Substitutions in a computed minibinder against an IS630 family transposase

The target is an IS630 family transposase from Bacteria, and the binder is a minibinder of 85 residues.

Target sequence: MPYAKRTINLTARQREYLLDFISRGVRPVQAVKRARILLESDISGGRIPPKELAIAERVDVSVPTVKSVKKSFHDLGRDVEAVVNRKQREKGPRETKITGDVEAHLIALCCSPAPEGYARWTVRLLAEKMVELSYIDEISAMSVSRTLKKTRLSLT

Starting binder sequence: DEEFEFSAEEIEQLLDIQAERAENYKEPFRVAKEAFRKLKKKMGAREARKAVFTILFEVLEEYRENGDTAEEKAEKIRERLKELQ

Computed backbone of the complex, before any changes:
Amino acid sequence: MPYAKRTINLTARQREYLLDFISRGVRPVQAVKRARILLESDISGGRIPPKELAIAERVDVSVPTVKSVKKSFHDLGRDVEAVVNRKQREKGPRETKITGDVEAHLIALCCSPAPEGYARWTVRLLAEKMVELSYIDEISAMSVSRTLKKTRLSLT
Amino acid sequence: DEEFEFSAEEIEQLLDIQAERAENYKEPFRVAKEAFRKLKKKMGAREARKAVFTILFEVLEEYRENGDTAEEKAEKIRERLKELQ
Repeated sequence: MPYAKRTINLTARQREYLLDFISRGVRPVQAVKRARILLESDISGGRIPPKELAIAERVDVSVPTVKSVKKSFHDLGRDVEAVVNRKQREKGPRETKITGDVEAHLIALCCSPAPEGYARWTVRLLAEKMVELSYIDEISAMSVSRTLKKTRLSLT
Repeated sequence: DEEFEFSAEEIEQLLDIQAERAENYKEPFRVAKEAFRKLKKKMGAREARKAVFTILFEVLEEYRENGDTAEEKAEKIRERLKELQ
């Protein structure tokens, strides 16, 4: 029964939870992507999901990630909340590094007009806004400062 | 609390680099770069920066949850900035 074991058959409540989860705009990007994978894979109500390659392309993840999320759904007893919020690998002693897409968001934000009442962005405001806009789960002002200074150095 | 600002001369290089690094936003940044080059000559670097990044940020945020492709976002940015040219 390989199809039944790997199929995603969501209840109406599970679908509502996932749709609400992605609609709020303050959730971690990785959790939102896992929610979207479950929704795209769902066969409930006679839905016909795209092939896993198409899902991976739509959600902007790898095919192994799609497979892993679907496996986790079954491994965690069909608990959608557990799948989207699954335990992250424990971070090492180093700070989280800013990746390419996250860096692009930081640069665009930094170059945008500063908030009302400020002549310029501060690194603390940038860090707060990056988390508020859900570009990254957490980031320190020190990490923002370091990233912006490194980016400046790379331009010359 | 540290303030940070890129100079006008740095902006064009930033747009160029982000068009390469921002895998999901390549076309929006390319369009923004081309528009910045043109608007800089018309209205100066400070005003061009303000116009380009205001529109870029608004388009990226306005359509974040609607599923627009990078190309659709780039076309919307192009349309809004064309009115300034």

Everything below, structures and outcomes alike, comes from a structure prediction model, and none of it has been tested at the bench.

The first design put three substitutions into the starting binder, which is the template until something beats it: L14W, F53L and E61R. It is predicted to bind far worse, so the template stayed as it was. In the template, L14 on the binder's first helix packs on the target's I107 and L155, F53 on the third helix packs on A108 and C111, and E61, near the end of that helix, contacts and hydrogen-bonds Y135. The model could not place the new design reliably, so its replacement contacts can't be read. One possible reason is size: tryptophan is much bulkier than the leucine it replaced between two target side chains. The three changes came together, so none can be blamed alone.

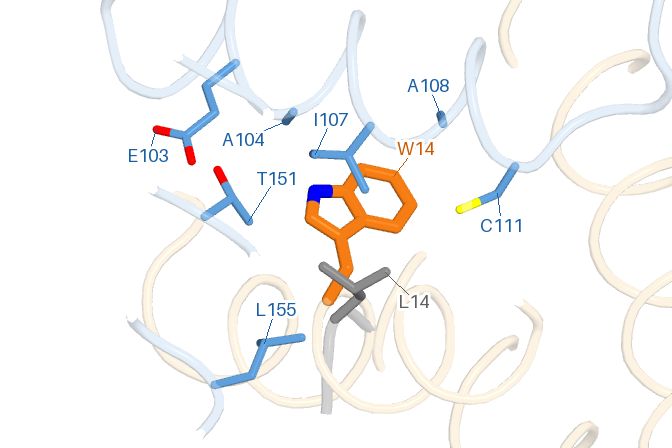
L14W on the binder (orange, with the old leucine in gray), laid onto the earlier design's pose near the target's I107 and L155 (blue). These views use one predicted model apiece and draw its polar contacts as dashes; the description keeps to bonds found in a majority of the models.

Q18E was tried alone, on the first helix. Predicted affinity stays about the same, and the substitution was not kept. Q18 had a side-chain hydrogen bond to the backbone of the target's A104 and packed on A104 and I107. E18 keeps only the I107 contact and sits close to the target's E103, a like charge. That should be mildly unfavorable, yet the prediction hardly moved, and the contacts don't explain why.

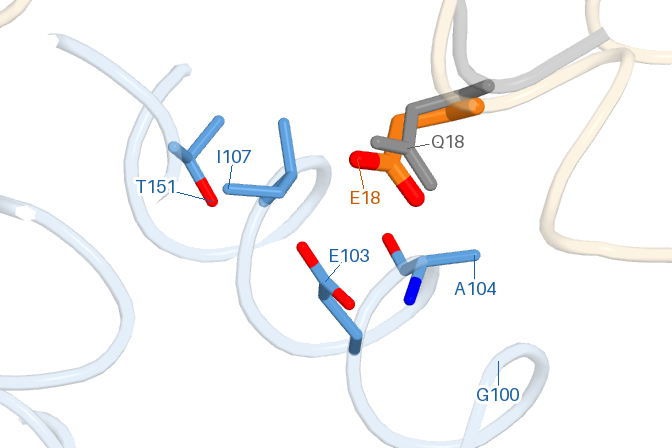
Q18E, with the old binder laid onto the new pose, near the target's E103, A104 and I107.

Next came E2L, E10R and E65D together. This design is predicted to bind worse than the template, which was retained. E2, in the loop before the first helix, pairs backbone to backbone with the target's V123, hydrogen-bonds S145 and forms a salt bridge with K149. E10, on the first helix, has a salt bridge with R152, while E65 hardly meets the target at all. The new pose was again too uncertain to read. A plausible inference is charge: E10R would set a positive side chain near the positive R152, and E2L gives up the charge facing K149. The design can't say which mattered more.

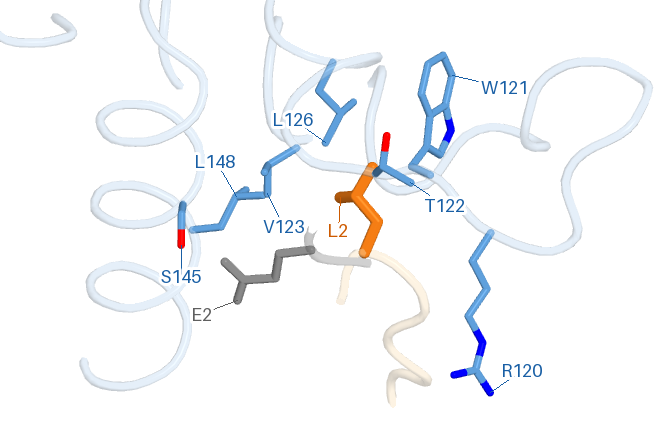
E2L, laid onto the earlier design's pose, with the target's V123, S145 and L148 among the residues drawn.

I17R changed one residue in the middle of the first helix. It is predicted to improve binding, and R17 was carried into the template. I17 had only packed on the target's L155. R17 keeps that contact, adds T151 and S154, hydrogen-bonds S154 and forms a salt bridge with E103. The likely reason is that a long, positive side chain can use the acidic and polar groups around L155 that isoleucine could not.

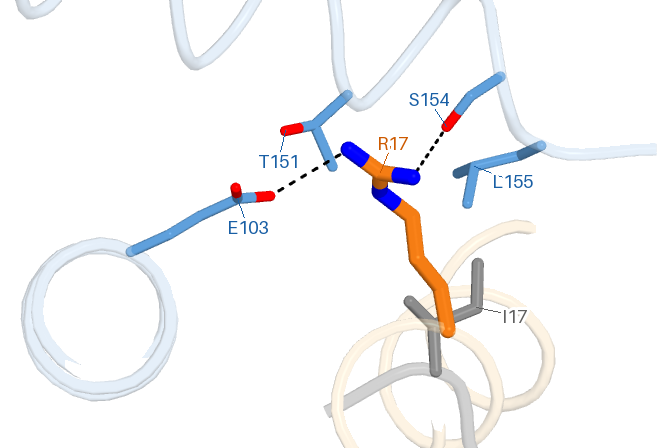
I17R beside the target's E103, T151, S154 and L155.

The following design carried E61H, near the end of the third helix. It scores above the template and replaced it. E61 already packed on the target's Y135 and hydrogen-bonded to it. H61 keeps both contacts and adds packing on L133. Histidine's aromatic ring probably suits this tyrosine and leucine pair better than a carboxylate does, while still offering a polar group to Y135.

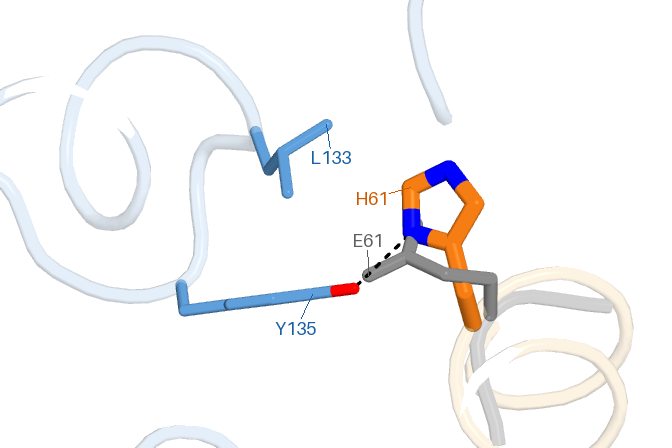
E61H, with the old binder laid onto the new pose, near the target's L133 and Y135.

F6L shortened a side chain in the loop before the first helix. Predicted affinity decreases, and F6 stayed. The phenylalanine packs on seven target residues: I107, C110, C111, L148, T151, R152 and L155. Leucine reaches only C110 and C111. Around it, E2 lost its packing on V123 and its hydrogen bond to S145, and E3 lost a salt bridge with R120, although E3 and F4 both gained contact with T122. Leucine is just as greasy, so the smaller, non-aromatic side chain probably fills this pocket less well.

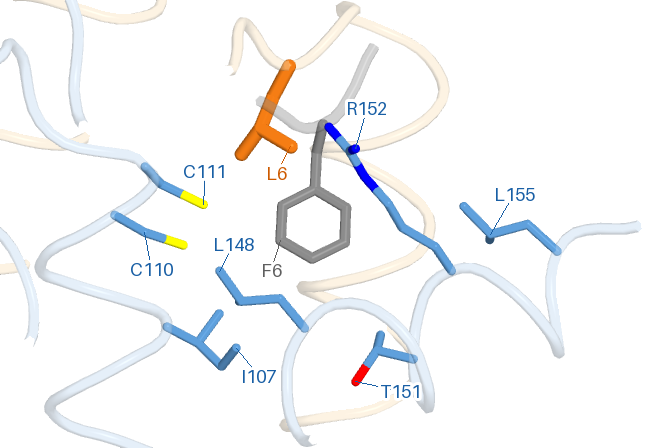
F6L near the target's I107, C110, C111 and L148.

E2Q removed the charge at position 2 and nothing else. The design is predicted to bind about as well as the template, so E2 was kept. Q2 holds on to the backbone pairing with the target's V123 but loses the packing there, the hydrogen bond to S145 and the salt bridge with K149. The inference is that these side-chain contacts add little to the prediction, perhaps because charged groups at a surface also interact well with water.

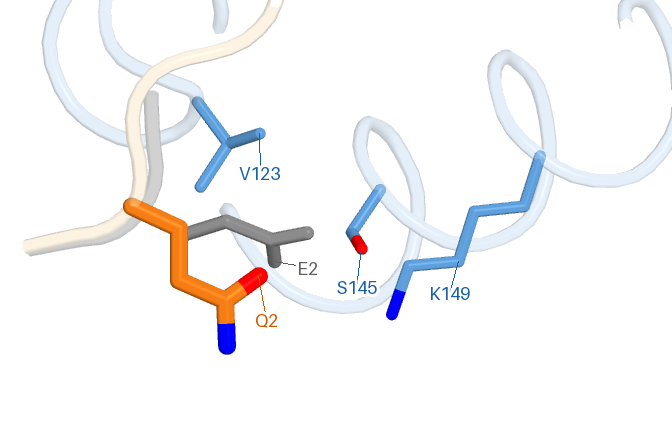
E2Q, with the old binder laid onto the new pose, near the target's V123, S145 and K149.

H61R revisited the end of the third helix. This one is predicted to impair binding, and H61 remained in the template. R61 still packs on the target's L133 but loses both the packing and the hydrogen bond to Y135. Elsewhere, F6 lost its contact with C111 and Q18 touched E103. Arginine is long and charged but has no aromatic ring, which may make it a poorer partner for Y135.

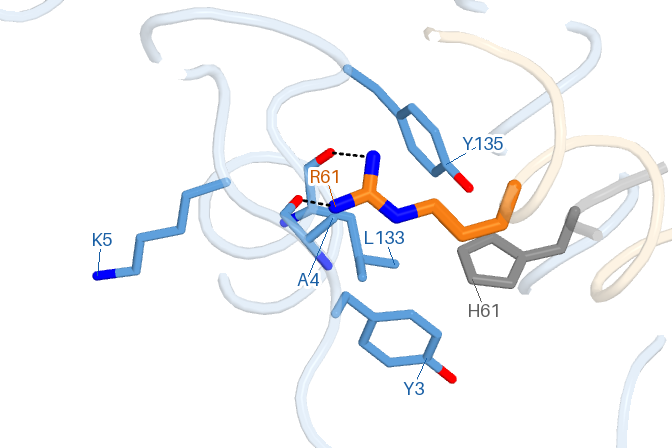
H61R near the target's L133 and Y135.

F4E replaced an aromatic residue in the first loop with an acid. It scores about level with the template and was not adopted. F4 packs on the target's L148, K149 and R152. E4 loses that packing, and its own backbone now hydrogen-bonds R152. The neighbors rearranged too: E3 gained backbone pairing with W121 and packing on L148, while D1 lost its hydrogen bonds to T122 and R124 and E2 lost its pairing with V123. Gains and losses may roughly cancel, which would make F4 less critical than F6.

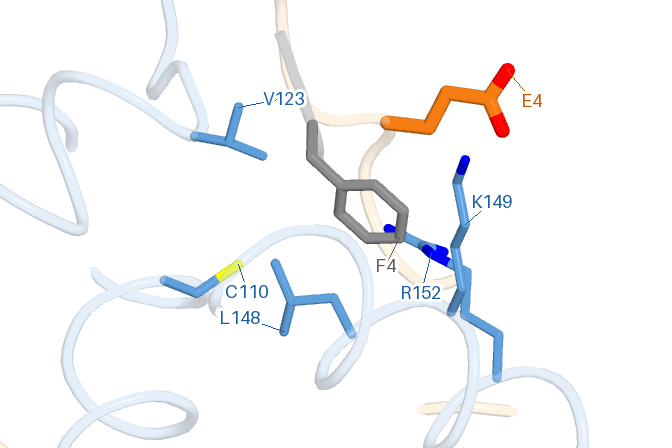
F4E near the target's L148, K149 and R152.

Q18D went back to the first helix with a shorter acid. It is predicted to bind more weakly, and Q18 stayed. In this template Q18 hydrogen-bonds the target's E103 and packs on I107, whereas D18 makes no steady contact with the target. Next to it, R17 lost both its packing on T151 and its hydrogen bond there. Glutamate at this position had kept the I107 contact, so the likelier problem is aspartate's short reach rather than its charge alone.

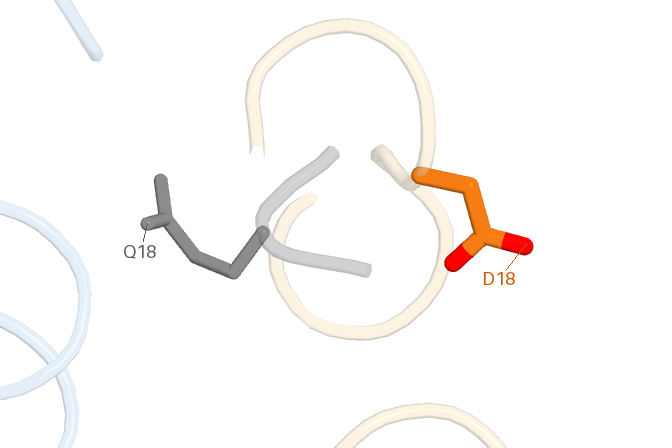
Q18D, with the old binder laid onto the new pose and no target residue close enough to be drawn.

D1S and F57H were introduced together, at the start of the chain and on the third helix. The pair is predicted to bind more tightly, and both entered the template. S1 still packs on the target's T122 and hydrogen-bonds the backbone of R124, but it loses the hydrogen bond to T122. F57 had packed on L109, L133 and Y135; H57 keeps L109 and Y135 and trades L133 for A108. Histidine is aromatic but more polar than phenylalanine, which may suit a spot beside a tyrosine. The gain can't be divided between the two substitutions.

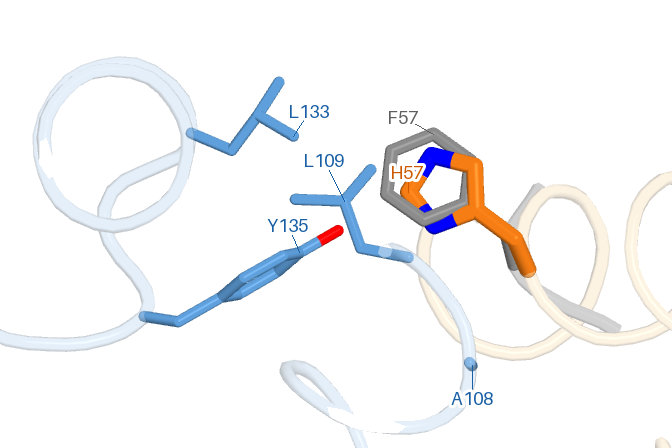
F57H near the target's A108, L109, L133 and Y135.

E2Q came back alongside R21K and L60Y. Predicted affinity decreases sharply, and none of the three was kept. K21 preserves the salt bridge with the target's E103 but loses R21's packing on it. Y60, on the third helix, packs on H105, where L60 had hardly met the target. Q2 loses its earlier contacts and makes only a backbone hydrogen bond to R152, and F4 gives up its backbone pairing with W121. E2Q alone had been nearly neutral, so the trouble may lie with the other two or with the combination. The visible contacts don't settle it.

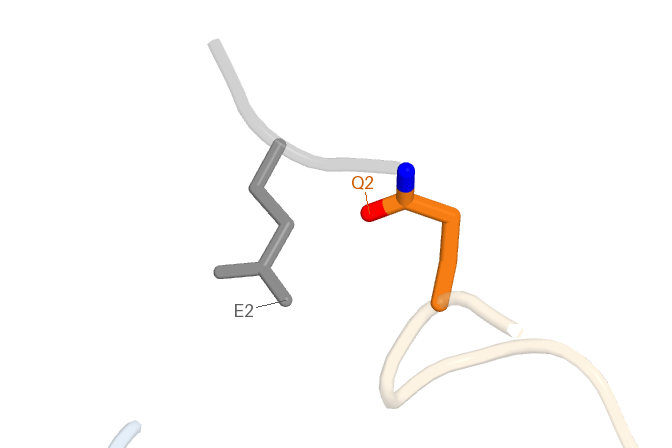
E2Q, with the old binder laid onto the new pose and no target residue close enough to be drawn.

R17E, H57F and H61R were combined in the next design. It scores far below the template, which was left alone. E17 keeps only the packing on the target's L155, losing the salt bridge with E103 and the contacts with T151 and S154. F57 regains L133 but loses A108, and R61 again loses Y135. The charge reversal is a reasonable suspect, since E17 would face E103 with a like charge. H61R had also lowered the prediction by itself, so the blame is probably shared.

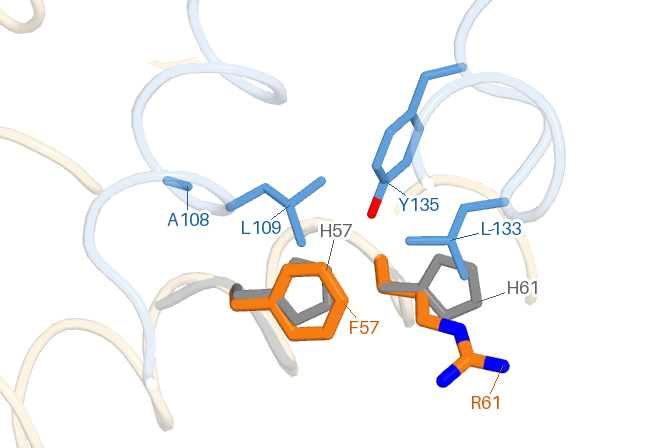
H57F and H61R near the target's A108, L109, L133 and Y135.

E2G, E5I and F6N altered three positions in the first loop at once. The design is predicted to bind much worse, and the template was unchanged. G2 loses every firm contact E2 had. I5 gives up the salt bridge with the target's R120 and the backbone hydrogen bond to R152. N6 loses the packing on I107, C110, L148, T151 and R152. F4 found C110 and L155 instead, but that did not rescue the prediction. A small polar side chain is a poor match for F6's largely greasy surroundings, though the three effects can't be separated.

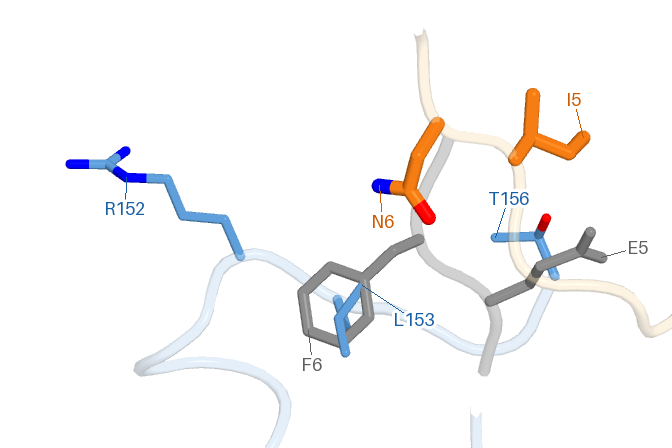
E5I and F6N, with the old binder laid onto the new pose, near the target's R152, L153 and T156.

R17S and Y25E were paired, one in the first helix and one in the loop after it. Together they are predicted to impair binding badly, and the template kept R17 and Y25. S17 makes no steady contact with the target, so the salt bridge with E103 and the contacts with T151, S154 and L155 all go. Y25 had packed on D101, A104 and H105 and hydrogen-bonded H105, while E25 only grazes D101 and H105. Serine is too short to replace arginine's reach, and a glutamate near D101 brings like charges together. Either could account for the drop.

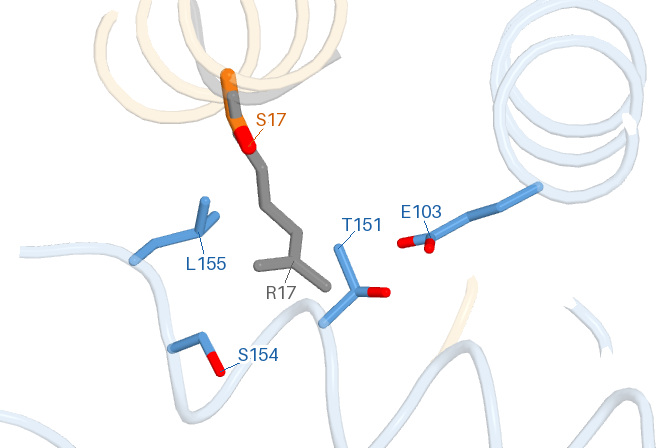
R17S near the target's E103, T151, S154 and L155.

S7P, R49K and L60F were made as a set. Predicted affinity increases, and all three joined the template. P7, just before the first helix, packs on the target's R152, which S7 had scarcely met. K49 packs on C111 where R49 had made only slight contact, and F60 packs on A104 and A108. R17 also regained its hydrogen bond to T151, while E5 lost its backbone hydrogen bond to R152. A larger nonpolar side chain at position 60 plausibly covers the two alanines better, but the design does not isolate any one of the three.

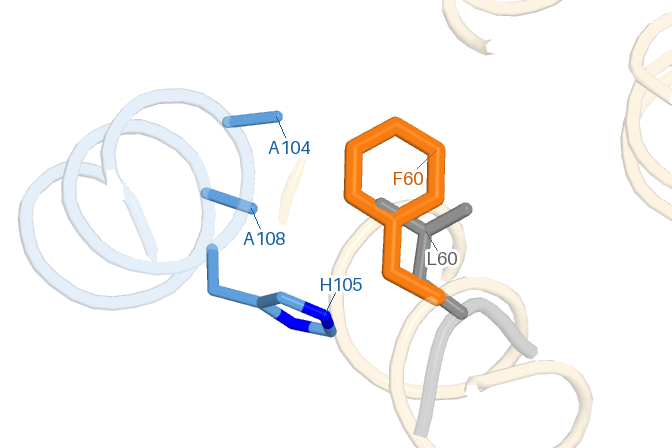
L60F near the target's A104, H105 and A108.

That design is the overall best. It carries D1S, S7P, I17R, R49K, F57H, L60F and E61H, and is predicted to bind far better than the starting binder.

Final binder sequence: SEEFEFPAEEIEQLLDRQAERAENYKEPFRVAKEAFRKLKKKMGAREAKKAVFTILHEVFHEYRENGDTAEEKAEKIRERLKELQ

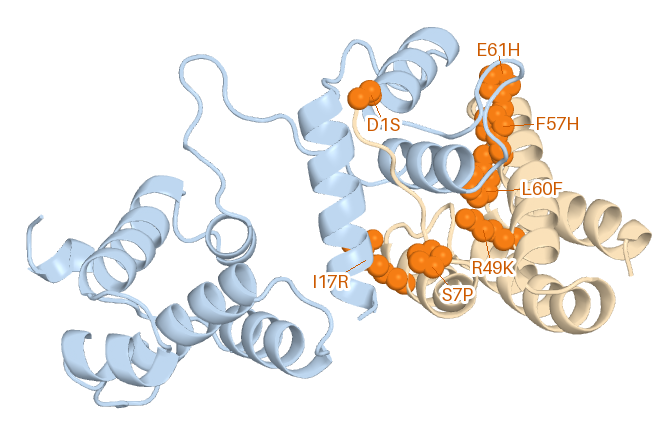
The whole final complex, with the target in pale blue, the binder in pale orange and the side chains that differ from the start as orange spheres.

So what does this target want from a binder? The predictions favor a large aromatic at position 6, set among the target's I107, C110, C111 and L148; leucine there did worse, and asparagine was part of a much worse design. At position 17 they favor a long, positive side chain that can reach E103, T151 and S154. Glutamate and serine there both appeared in much weaker designs, though never alone. Position 18 wants enough length to reach I107: glutamine and glutamate came out alike, aspartate worse. At position 61, histidine beside L133 and Y135 is preferred over both glutamate and arginine.

Other lessons are softer. Histidine at 57 and phenylalanine at 60 came in with favorable sets, so their own shares are unknown. Tyrosine at 60 appeared only in a poor combination, which doesn't condemn it. Positions 2 and 4 tolerated E2Q and F4E when each was tried alone, so they look like places with some freedom. What the predictions advise against is trimming F6, placing acids near E103 without a good reason, and giving up the aromatic contact with Y135.